# Designing a minibinder against methionine sulfoxide reductase MsrA

The site on this alphaproteobacterial peptide methionine sulfoxide reductase, MsrA, posed a mixed chemical problem. Aromatic rings lay among charged side chains and exposed loop backbone, so a binder had to cover nonpolar surface without stranding the polar groups beside it. All structures and binding outcomes here were computed, not measured.

Target sequence: MRLTTLFATLFAAFFTTLPALAQTQTALVAGGCFWCVESDFRRVDGVTDVRVGFAGGSKANPEYKEVASGRTDHLEVTQITFDTGQISYRQVLDLFLRSIDPFDAGGQFCDRGMQYSTAIFATPDQQPIAQAAIAAAEAELGKSIVTPVRDMATFYPAEEFHQNYANSDERTLTRFGWIARKDAYKNYRDACGRDAQVRRIWGSDAPFVGG

Starting binder, 94 residues: PFISPEEFKEMMEELEDYLEELEEELENGEDEDYEDNMSEEELKEAMEMVQQMLKLMEDAEENGGNEESFEKFKEDLSDEEYFFFEDFFFFFNF

Modelled complex:
């Protein structure tokens, strides 16, 4: 064995014995229907957990029906937990921005009202990164974005019924009868017009067509 | 957006028509098409949900028949019932 081979082997072992600190970070975003945002981000390499809920309003522990009816100042939000060794916070935000209509101040797609408005909720450390992501998106689109960067807010999880809805085999009643929630989600997603509008805005940069 | 009294009554009529459709399907439950769509148990569960929803809608009309009583009706629904209501009336407009 050559002395250089032993040195290279020791150097390689040294790098493999210094694990990248596997750190998780959380992004909190509002992108309209939280089933859609959850479905999109569960498909992203490096995302380790996704939870849906409410944030940005004053009422503690809001119920879905209170938020969906527009009776609170809460937004529908998605909490995205990711491995910073696989995907950065900036990359999560770049995907998020390309999944929404960033010019719609009245809601998102078929979902109308303030509760379906877009936002990025950011910690003090996250705020400069979020502002940079928005500025880059505005430069790409040649147009101002209505999505604000807001101070981080308390996340209130939605009821278990809403979690991972797009992948659930649990049955639910629709006008098409009792079908799996994942199939009801697909019907909703197809009818809402989200994917077509995102394609019109972002073109081939739209990462989540068909959600 | 809120629902007008006229819209609410139309929604009740549409759900009543749907309930009749479910009742007819249950009576014809030996049809192969019946087995492919919903089982007898699933039909009875759907009928029970629609009947409960109609009861809540009737109560909302009796309690004023206005925007406030219709919002309270929606509050009284379970999350599953609320999704069905939204799906049935709002989600598939082309």
């Amino acid at each position: 064995m050559r002395l250089t081979t032993l040195f290279a082997t020791l150097f390689a072992a040294f790098f493999t014995t210094l694990p990248a600190l596997a750190q998780t970070q959380t992004a909190l975003v509002a992108g309209g229907c939280f089933w859609c945002v959850e479905s999109d981000f569960r498909r992203v390499d490096g995302v380790t957990d996704v939870r849906v809920g409410f944030a940005g309003g004053s009422k503690a522990n809001p119920e879905y029906k209170e938020v969906a009816s527009g009776r609170t100042d809460h937004l529908e939000v998605t909490q995205i937990t990711f491995d910073t060794g696989q995907i950065s916070y900036r990359q999560v935000l770049d995907l998020f921005l390309r999944s929404i209509d960033p010019f719609d101040a009245g809601g998102q797609f078929c979902d109308r009202g303030m509760q379906y408005s877009t936002a990025i909720f950011a910690t003090p450390d996250q705020q400069p990164i979020a502002q940079a992501a928005i500025a880059a998106a505005e430069a790409e689109l040649g147009k101002s974005i209505v999505t604000p960067v807001r101070d981080m807010a308390t996340f209130y999880p939605a009821e278990e019924f809403h979690q991972n809805y797009a992948n659930s085999d649990e049955r639910t009643l629709t006008r098409f009868g009792w079908i799996a929630r994942k199939d009801a989600y697909k019907n909703y997603r197809d009818a809402c017009g989200r994917d077509a509008q995102v394609r019109r805005i972002w073109g081939s940069d739209a990462p989540f067509v068909g959600g | 957006p809120f629902i007008s009294p006229e819209e609410f009554k139309e929604m009740m009529e549409e759900l009543e028509d749907y309930l009749e459709e479910l009742e007819e399907e249950l009576e014809n439950g030996e049809d192969e098409d019946y087995e492919d769509n919903m089982s007898e148990e699933e039909l009875k569960e759907a009928m029970e949900m629609v009947q409960q929803m109609l009861k809540l809608m009737e109560d909302a009309e009796e309690n004023g028949g206005n925007e406030e009583s219709f919002e309270k009706f929606k509050e009284d629904l379970s999350d599953e019932e609320y999704f069905f209501f939204e799906d049935f009336f709002f989600f598939f407009n082309f």

In the starting model, the binder's helix 2 lay against target R171, L173 and W178. Its helix 4, rich in phenylalanine, reached from target Y64 and F161 past W35 to R175 and Y188. Each variant was built on the running best, initially this design.

## E42K and F88Y

E42K with F88Y yielded a binder predicted to grip the target less firmly than the running best. Binder E42 had formed a salt bridge with target R171 and contacted W178, while binder F88 had rested on target R175. The variant could not be placed reliably. A lysine facing an arginine plausibly turned attraction into repulsion, although this pair did not isolate that effect. Neither substitution was kept.

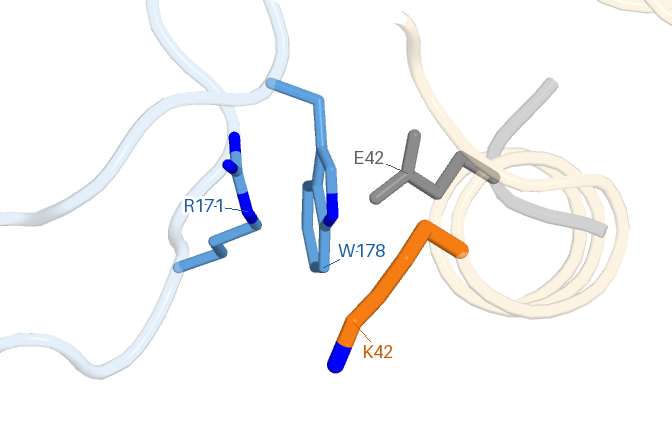
E42K beside target R171 and W178, with the old side chain gray, the new one orange and target residues blue. The close-ups each come from a single predicted structure, whose polar contacts are dashed; only those that persist from model to model count as bonds in the text.

## A46L and E80I

The predicted binding verdict on A46L with E80I was much worse. Binder A46 had sat against target L173, and binder E80 against target F161. No trustworthy complex emerged, so any explanation was tentative: leucine may have crowded a space sized for a methyl group, or isoleucine may have suited the partly polar surroundings poorly. Both were dropped.

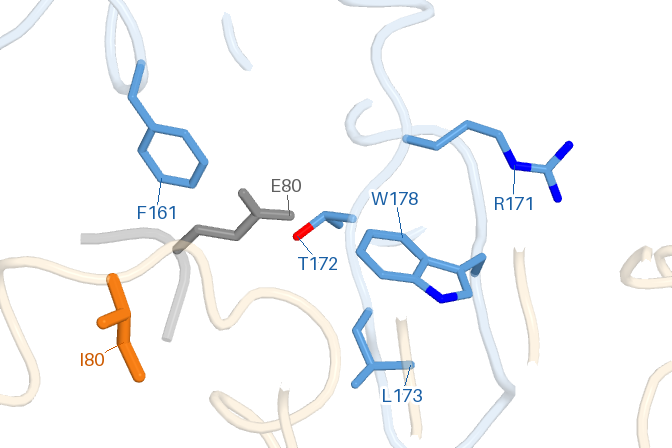
E80I laid onto the earlier design's pose, near target F161, R171 and T172.

## M49F and F92L

With M49F and F92L, the model indicated that binding would probably be improved. Binder M49 had touched target L173 and W178, whereas F49 touched only L173. Binder L92 gave up the phenylalanine's contacts with target R175 and F176, and binder D87 lost its hold on target T174 and R175. These losses did not explain the gain, though a rigid ring may have covered the target leucine better than flexible methionine. This variant became the running best.

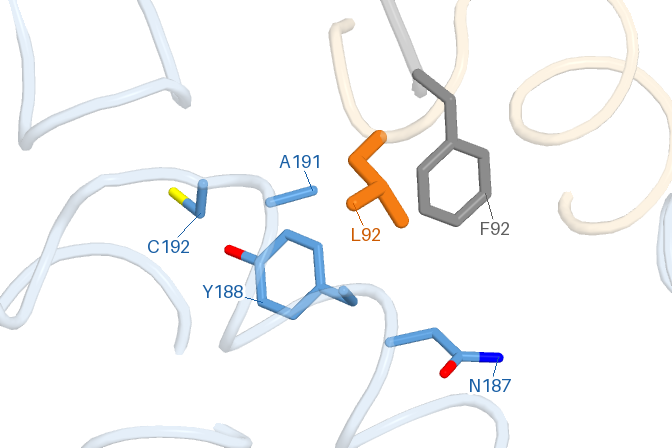
F92L near target N187, Y188 and A191, with the old binder laid onto the new pose.

## Y34H and L92F

The model suggested that Y34H with L92F left affinity about where it was. Binder position 34 made no lasting target contact with either side chain. The restored F92 only grazed target N187 and Y188, and a salt bridge appeared between binder E14 and target R175. Position 92 thus seemed to matter little, which pointed to M49F as the likelier source of the preceding gain. The running best stood.

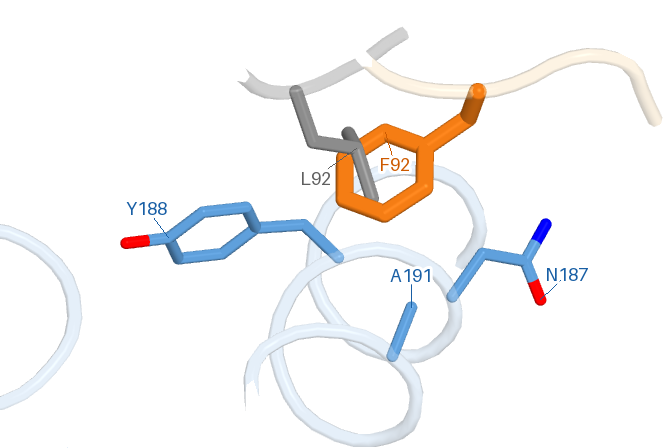
L92F near target N187, Y188 and A191, with the old binder laid onto the new pose.

## D79N and F83L

In silico, the affinity of the D79N and F83L variant improved over the running best. Binder D79 had touched target Y64 but lay close to the like charge of target E159. Neutral N79 removed that pairing and rested on target F161. Binder L83 kept the phenylalanine's contact with target W35 and added F161 and Y165, while binder E86 gained a hydrogen bond to target Y64. Less repulsion and a better fit among the rings could each have helped. Both substitutions were carried forward.

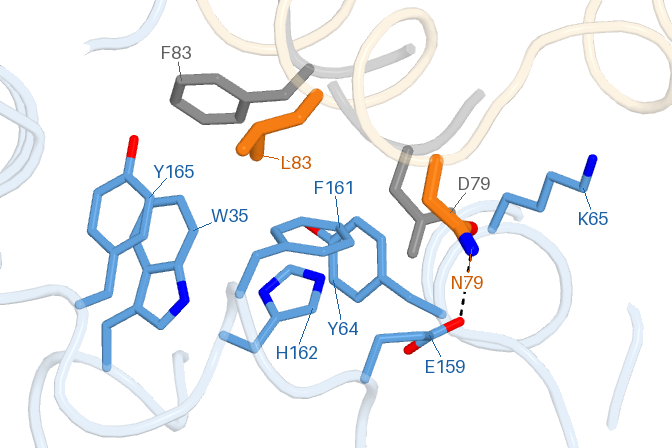
F83L and D79N among target W35, Y64, E159, F161 and Y165.

## L22I and F88Y

With L22I and F88Y included, the binder was expected to outbind the running best. Binder position 22 stayed off the target, and Y88 lay on target R175 as F88 had. The visible change came at binder Y18, which left target R175, settled on L173 and G177, and moved its hydrogen bond from the backbone of T174 to that of W178. The benefit may therefore have been indirect. Both were kept, and the acceptance of Y88 here cast further suspicion on E42K in the earlier pairing.

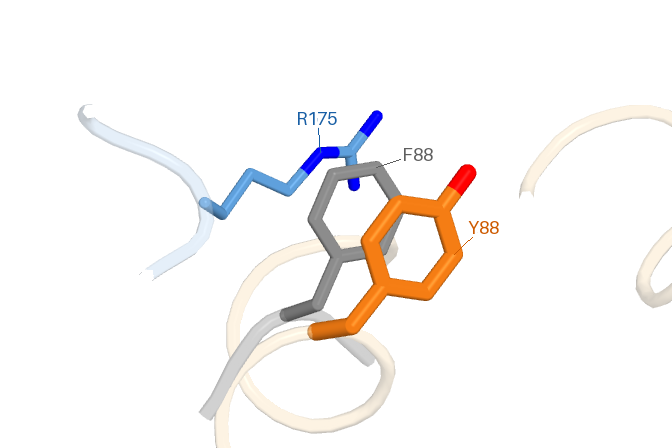
F88Y beside target R175.

## Y18K and L83I

Y18K with L83I produced a binder predicted to hold the target far less firmly. Binder K18 merely brushed target G177, losing the tyrosine's packing on L173 and its hydrogen bond to the W178 backbone. Binder I83 stayed among the target's rings but exchanged Y165 for H162. Losing the tyrosine looked like the greater disruption, though isoleucine's branching near the backbone may also have fitted poorly. Neither was retained.

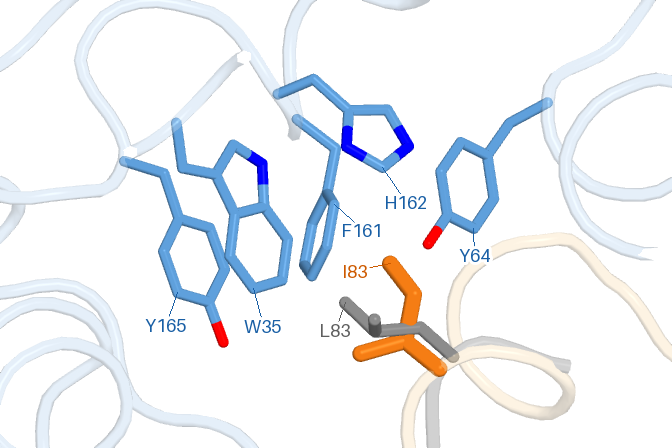
L83I among target W35, Y64, F161, H162 and Y165.

## Y82D and F90Y

For Y82D with F90Y, the computed verdict was sharply worsened binding. Binder Y82 had covered target K65 and S69, and binder F90 had nestled against target C110, Y188 and A191. The model found no dependable placement for the variant. Aspartate removed a broad packing surface, while tyrosine may have pushed a hydroxyl into a largely nonpolar recess, and either could have been responsible. The pair was discarded.

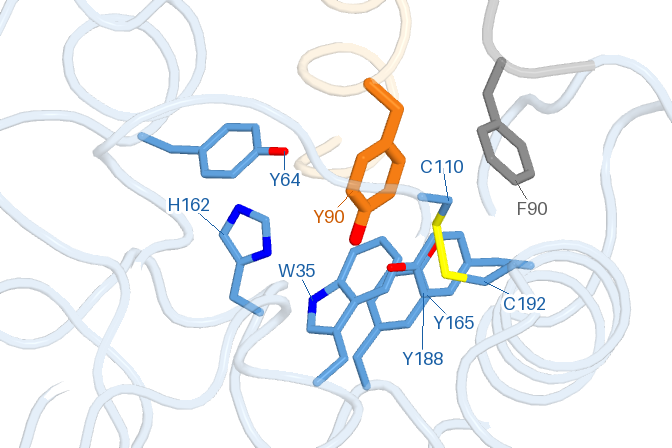
F90Y laid onto the earlier design's pose, near target W35, C110, Y188 and C192.

## F49L and E86D

If F49L and E86D were made, binding would probably be severely compromised, according to the model. Binder F49 by then touched both L173 and W178 of the target, but L49 reached only L173. Binder D86, a methylene shorter than glutamate, lost the hydrogen bond to target Y64 and scarcely touched its ring. Both substitutions preserved chemical character while shortening the side chain, suggesting that reach mattered at one or both positions. Neither was adopted.

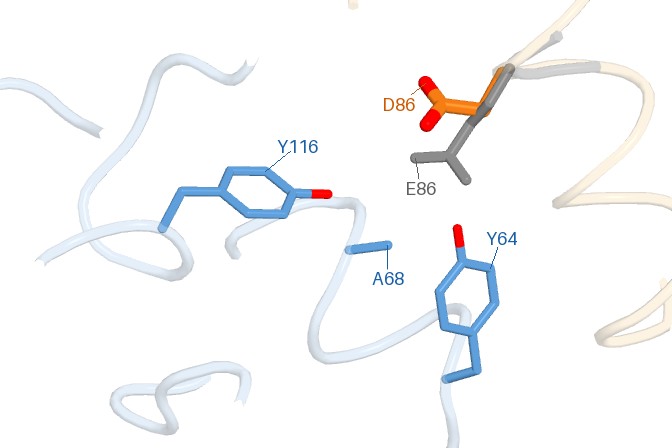
E86D near target Y64, A68 and Y116.

## Y18S and F94L

The model put affinity lower than before with Y18S and F94L. Binder S18 retained a hydroxyl but made no sustained contact, apparently too short to reach target L173, G177 or W178. Binder L94 only skimmed target A191, on which F94 had rested. As in the Y18K variant, binder E42 and V50 lost their packing on target R171 and L173, hinting that the tyrosine steadied neighboring contacts. The running best was unchanged.

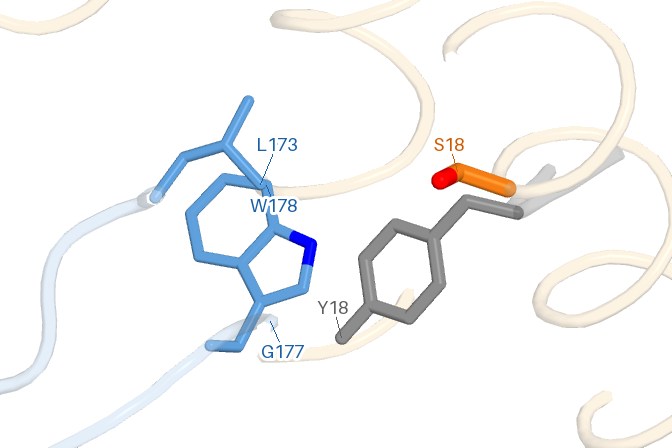
Y18S facing target L173, G177 and W178.

## E45R and E75A

The E45R and E75A variant's computed affinity declined relative to the running best. Binder R45 still lay on target W178, and binder A75 kept the backbone hydrogen bond to target K65, so direct contacts explained little. Elsewhere, binder Y18 shifted its hydrogen bonding away from target W178. Both substitutions made the binder more positive near target arginines, including R71 and R171, which may have been unfavorable. They were not kept.

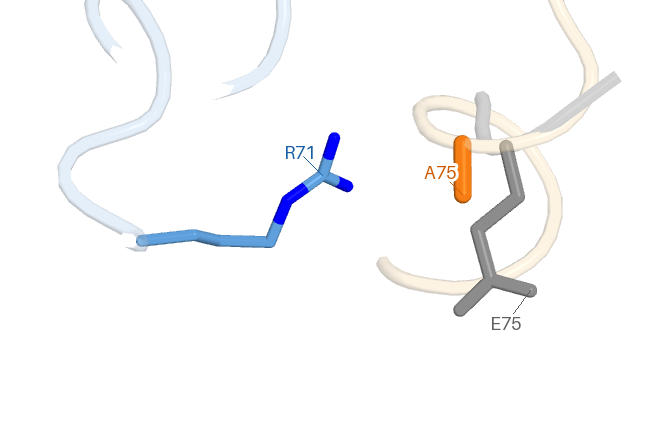
E75A near target R71.

## A46V and F91Y

A binder carrying A46V and F91Y was predicted to underperform the running best by a wide margin. Binder V46 added target L173 to the alanine's contact with W178. Binder Y91, however, kept only target A191, losing R175, F176 and N187, and binder Y18 lost its bond to the target W178 backbone. Extra bulk at 46 or the hydroxyl at 91 may have displaced the binder from this loop. Both were set aside.

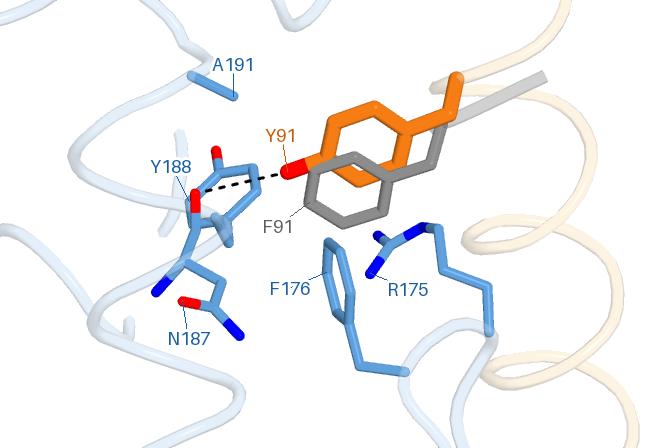
F91Y among target R175, F176, N187, Y188 and A191.

## A46W and E75Y

A46W with E75Y gave a binder with a far weaker predicted grip. Binder A46 had fitted against target W178, and the backbone of binder E75 had bonded to target K65. The variant's position on the target was left uncertain. Leucine, valine and tryptophan at 46 had all accompanied large declines, consistent with a tight space, although each came with another substitution. The running best remained.

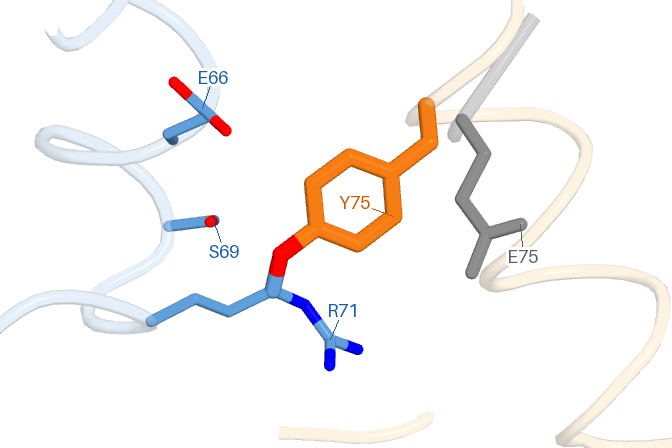
E75Y near target E66, S69 and R71.

## Y82M and D87N

The modeled verdict for Y82M with D87N was much poorer binding. Binder M82 preserved the tyrosine's contacts with target K65 and S69. Binder D87 had touched target T174 and hydrogen-bonded to the R175 backbone, whereas N87 lost both and only glanced off target W35 and Y165. A carboxylate accepts a backbone hydrogen bond more strongly than an amide does, making D87N the likelier cause. Neither went forward.

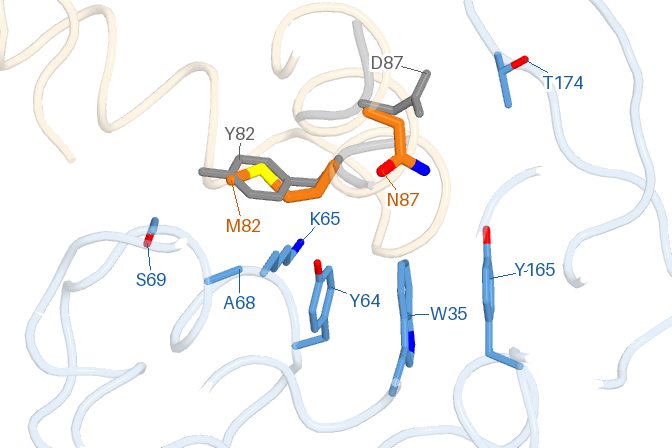
Y82M and D87N near target W35, K65, S69, Y165 and T174.

## E14R and F94I

With E14R and F94I, predicted binding was compromised. Binder R14 replaced the glutamate's salt bridge to target R175 with a hydrogen bond to that residue's backbone, and binder I94 made only slight contact with target A191. Binder E42 also lost its salt bridge to target R171. Added positive charge beside an arginine-bearing loop was again a plausible cause. The pair was dropped.

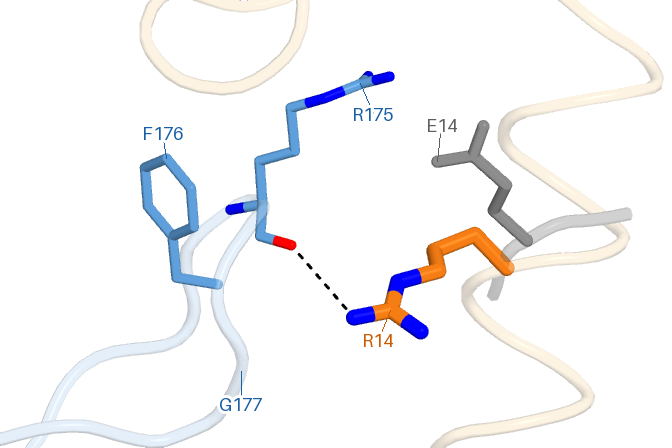
E14R beside target R175, F176 and G177.

## M11I and F94Q

The model suggested that M11I with F94Q left affinity higher than before. Binder position 11 had no persistent target contact in either form, and binder Q94 only grazed target A191. Binder E80 gained a hydrogen bond to target T172, while binder E14 and F91 lost their contacts with target R175. These changes did not clearly explain the gain. They did suggest that weaker contact at 94 was insufficient to explain the declines with leucine and isoleucine there. Both substitutions were kept.

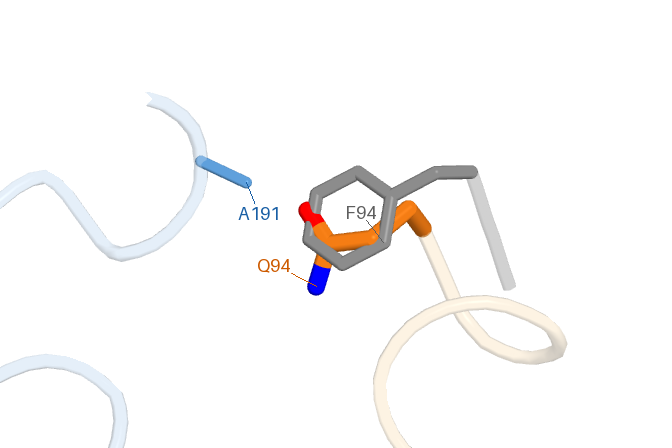
F94Q beside target A191.

## The resulting design

The best design overall carried M11I, L22I, M49F, D79N, F83L, F88Y, F92L and F94Q. It was predicted to bind far better than the starting binder, with a confidently modeled interface.

Final sequence: PFISPEEFKEIMEELEDYLEEIEEELENGEDEDYEDNMSEEELKEAMEFVQQMLKLMEDAEENGGNEESFEKFKEDLSNEEYLFFEDYFFFLNQ

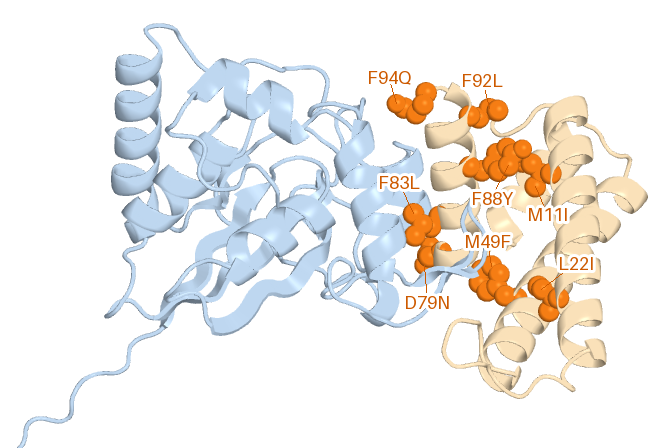
The whole final complex, with the target pale blue, the binder pale orange and side chains that differ from the start as orange spheres.

## What the predictions favored

At target L173 and W178, the predictions favored a binder with tyrosine at 18 to pack and bond to the backbone, phenylalanine at 49, and a small alanine at 46. Along the same target loop, they favored binder E42 opposite R171 and binder D87 against the R175 backbone.

The target's cluster of W35, Y64 and Y165 suited leucine at binder position 83, flanked by neutral N79 near target E159, a packing side chain at 82 over target K65, and E86, long enough to bond to target Y64. Around target A191, phenylalanines were preferred at binder positions 90 and 91, while 92 and 94 needed no ring.

Because substitutions came in pairs, these preferences remained inferences. The changes to avoid were added positive charge near the target's arginines, bulk at binder position 46, hydroxyls at 90 and 91, shorter side chains at 18, 49 and 86, and loss of the carboxylate at 87.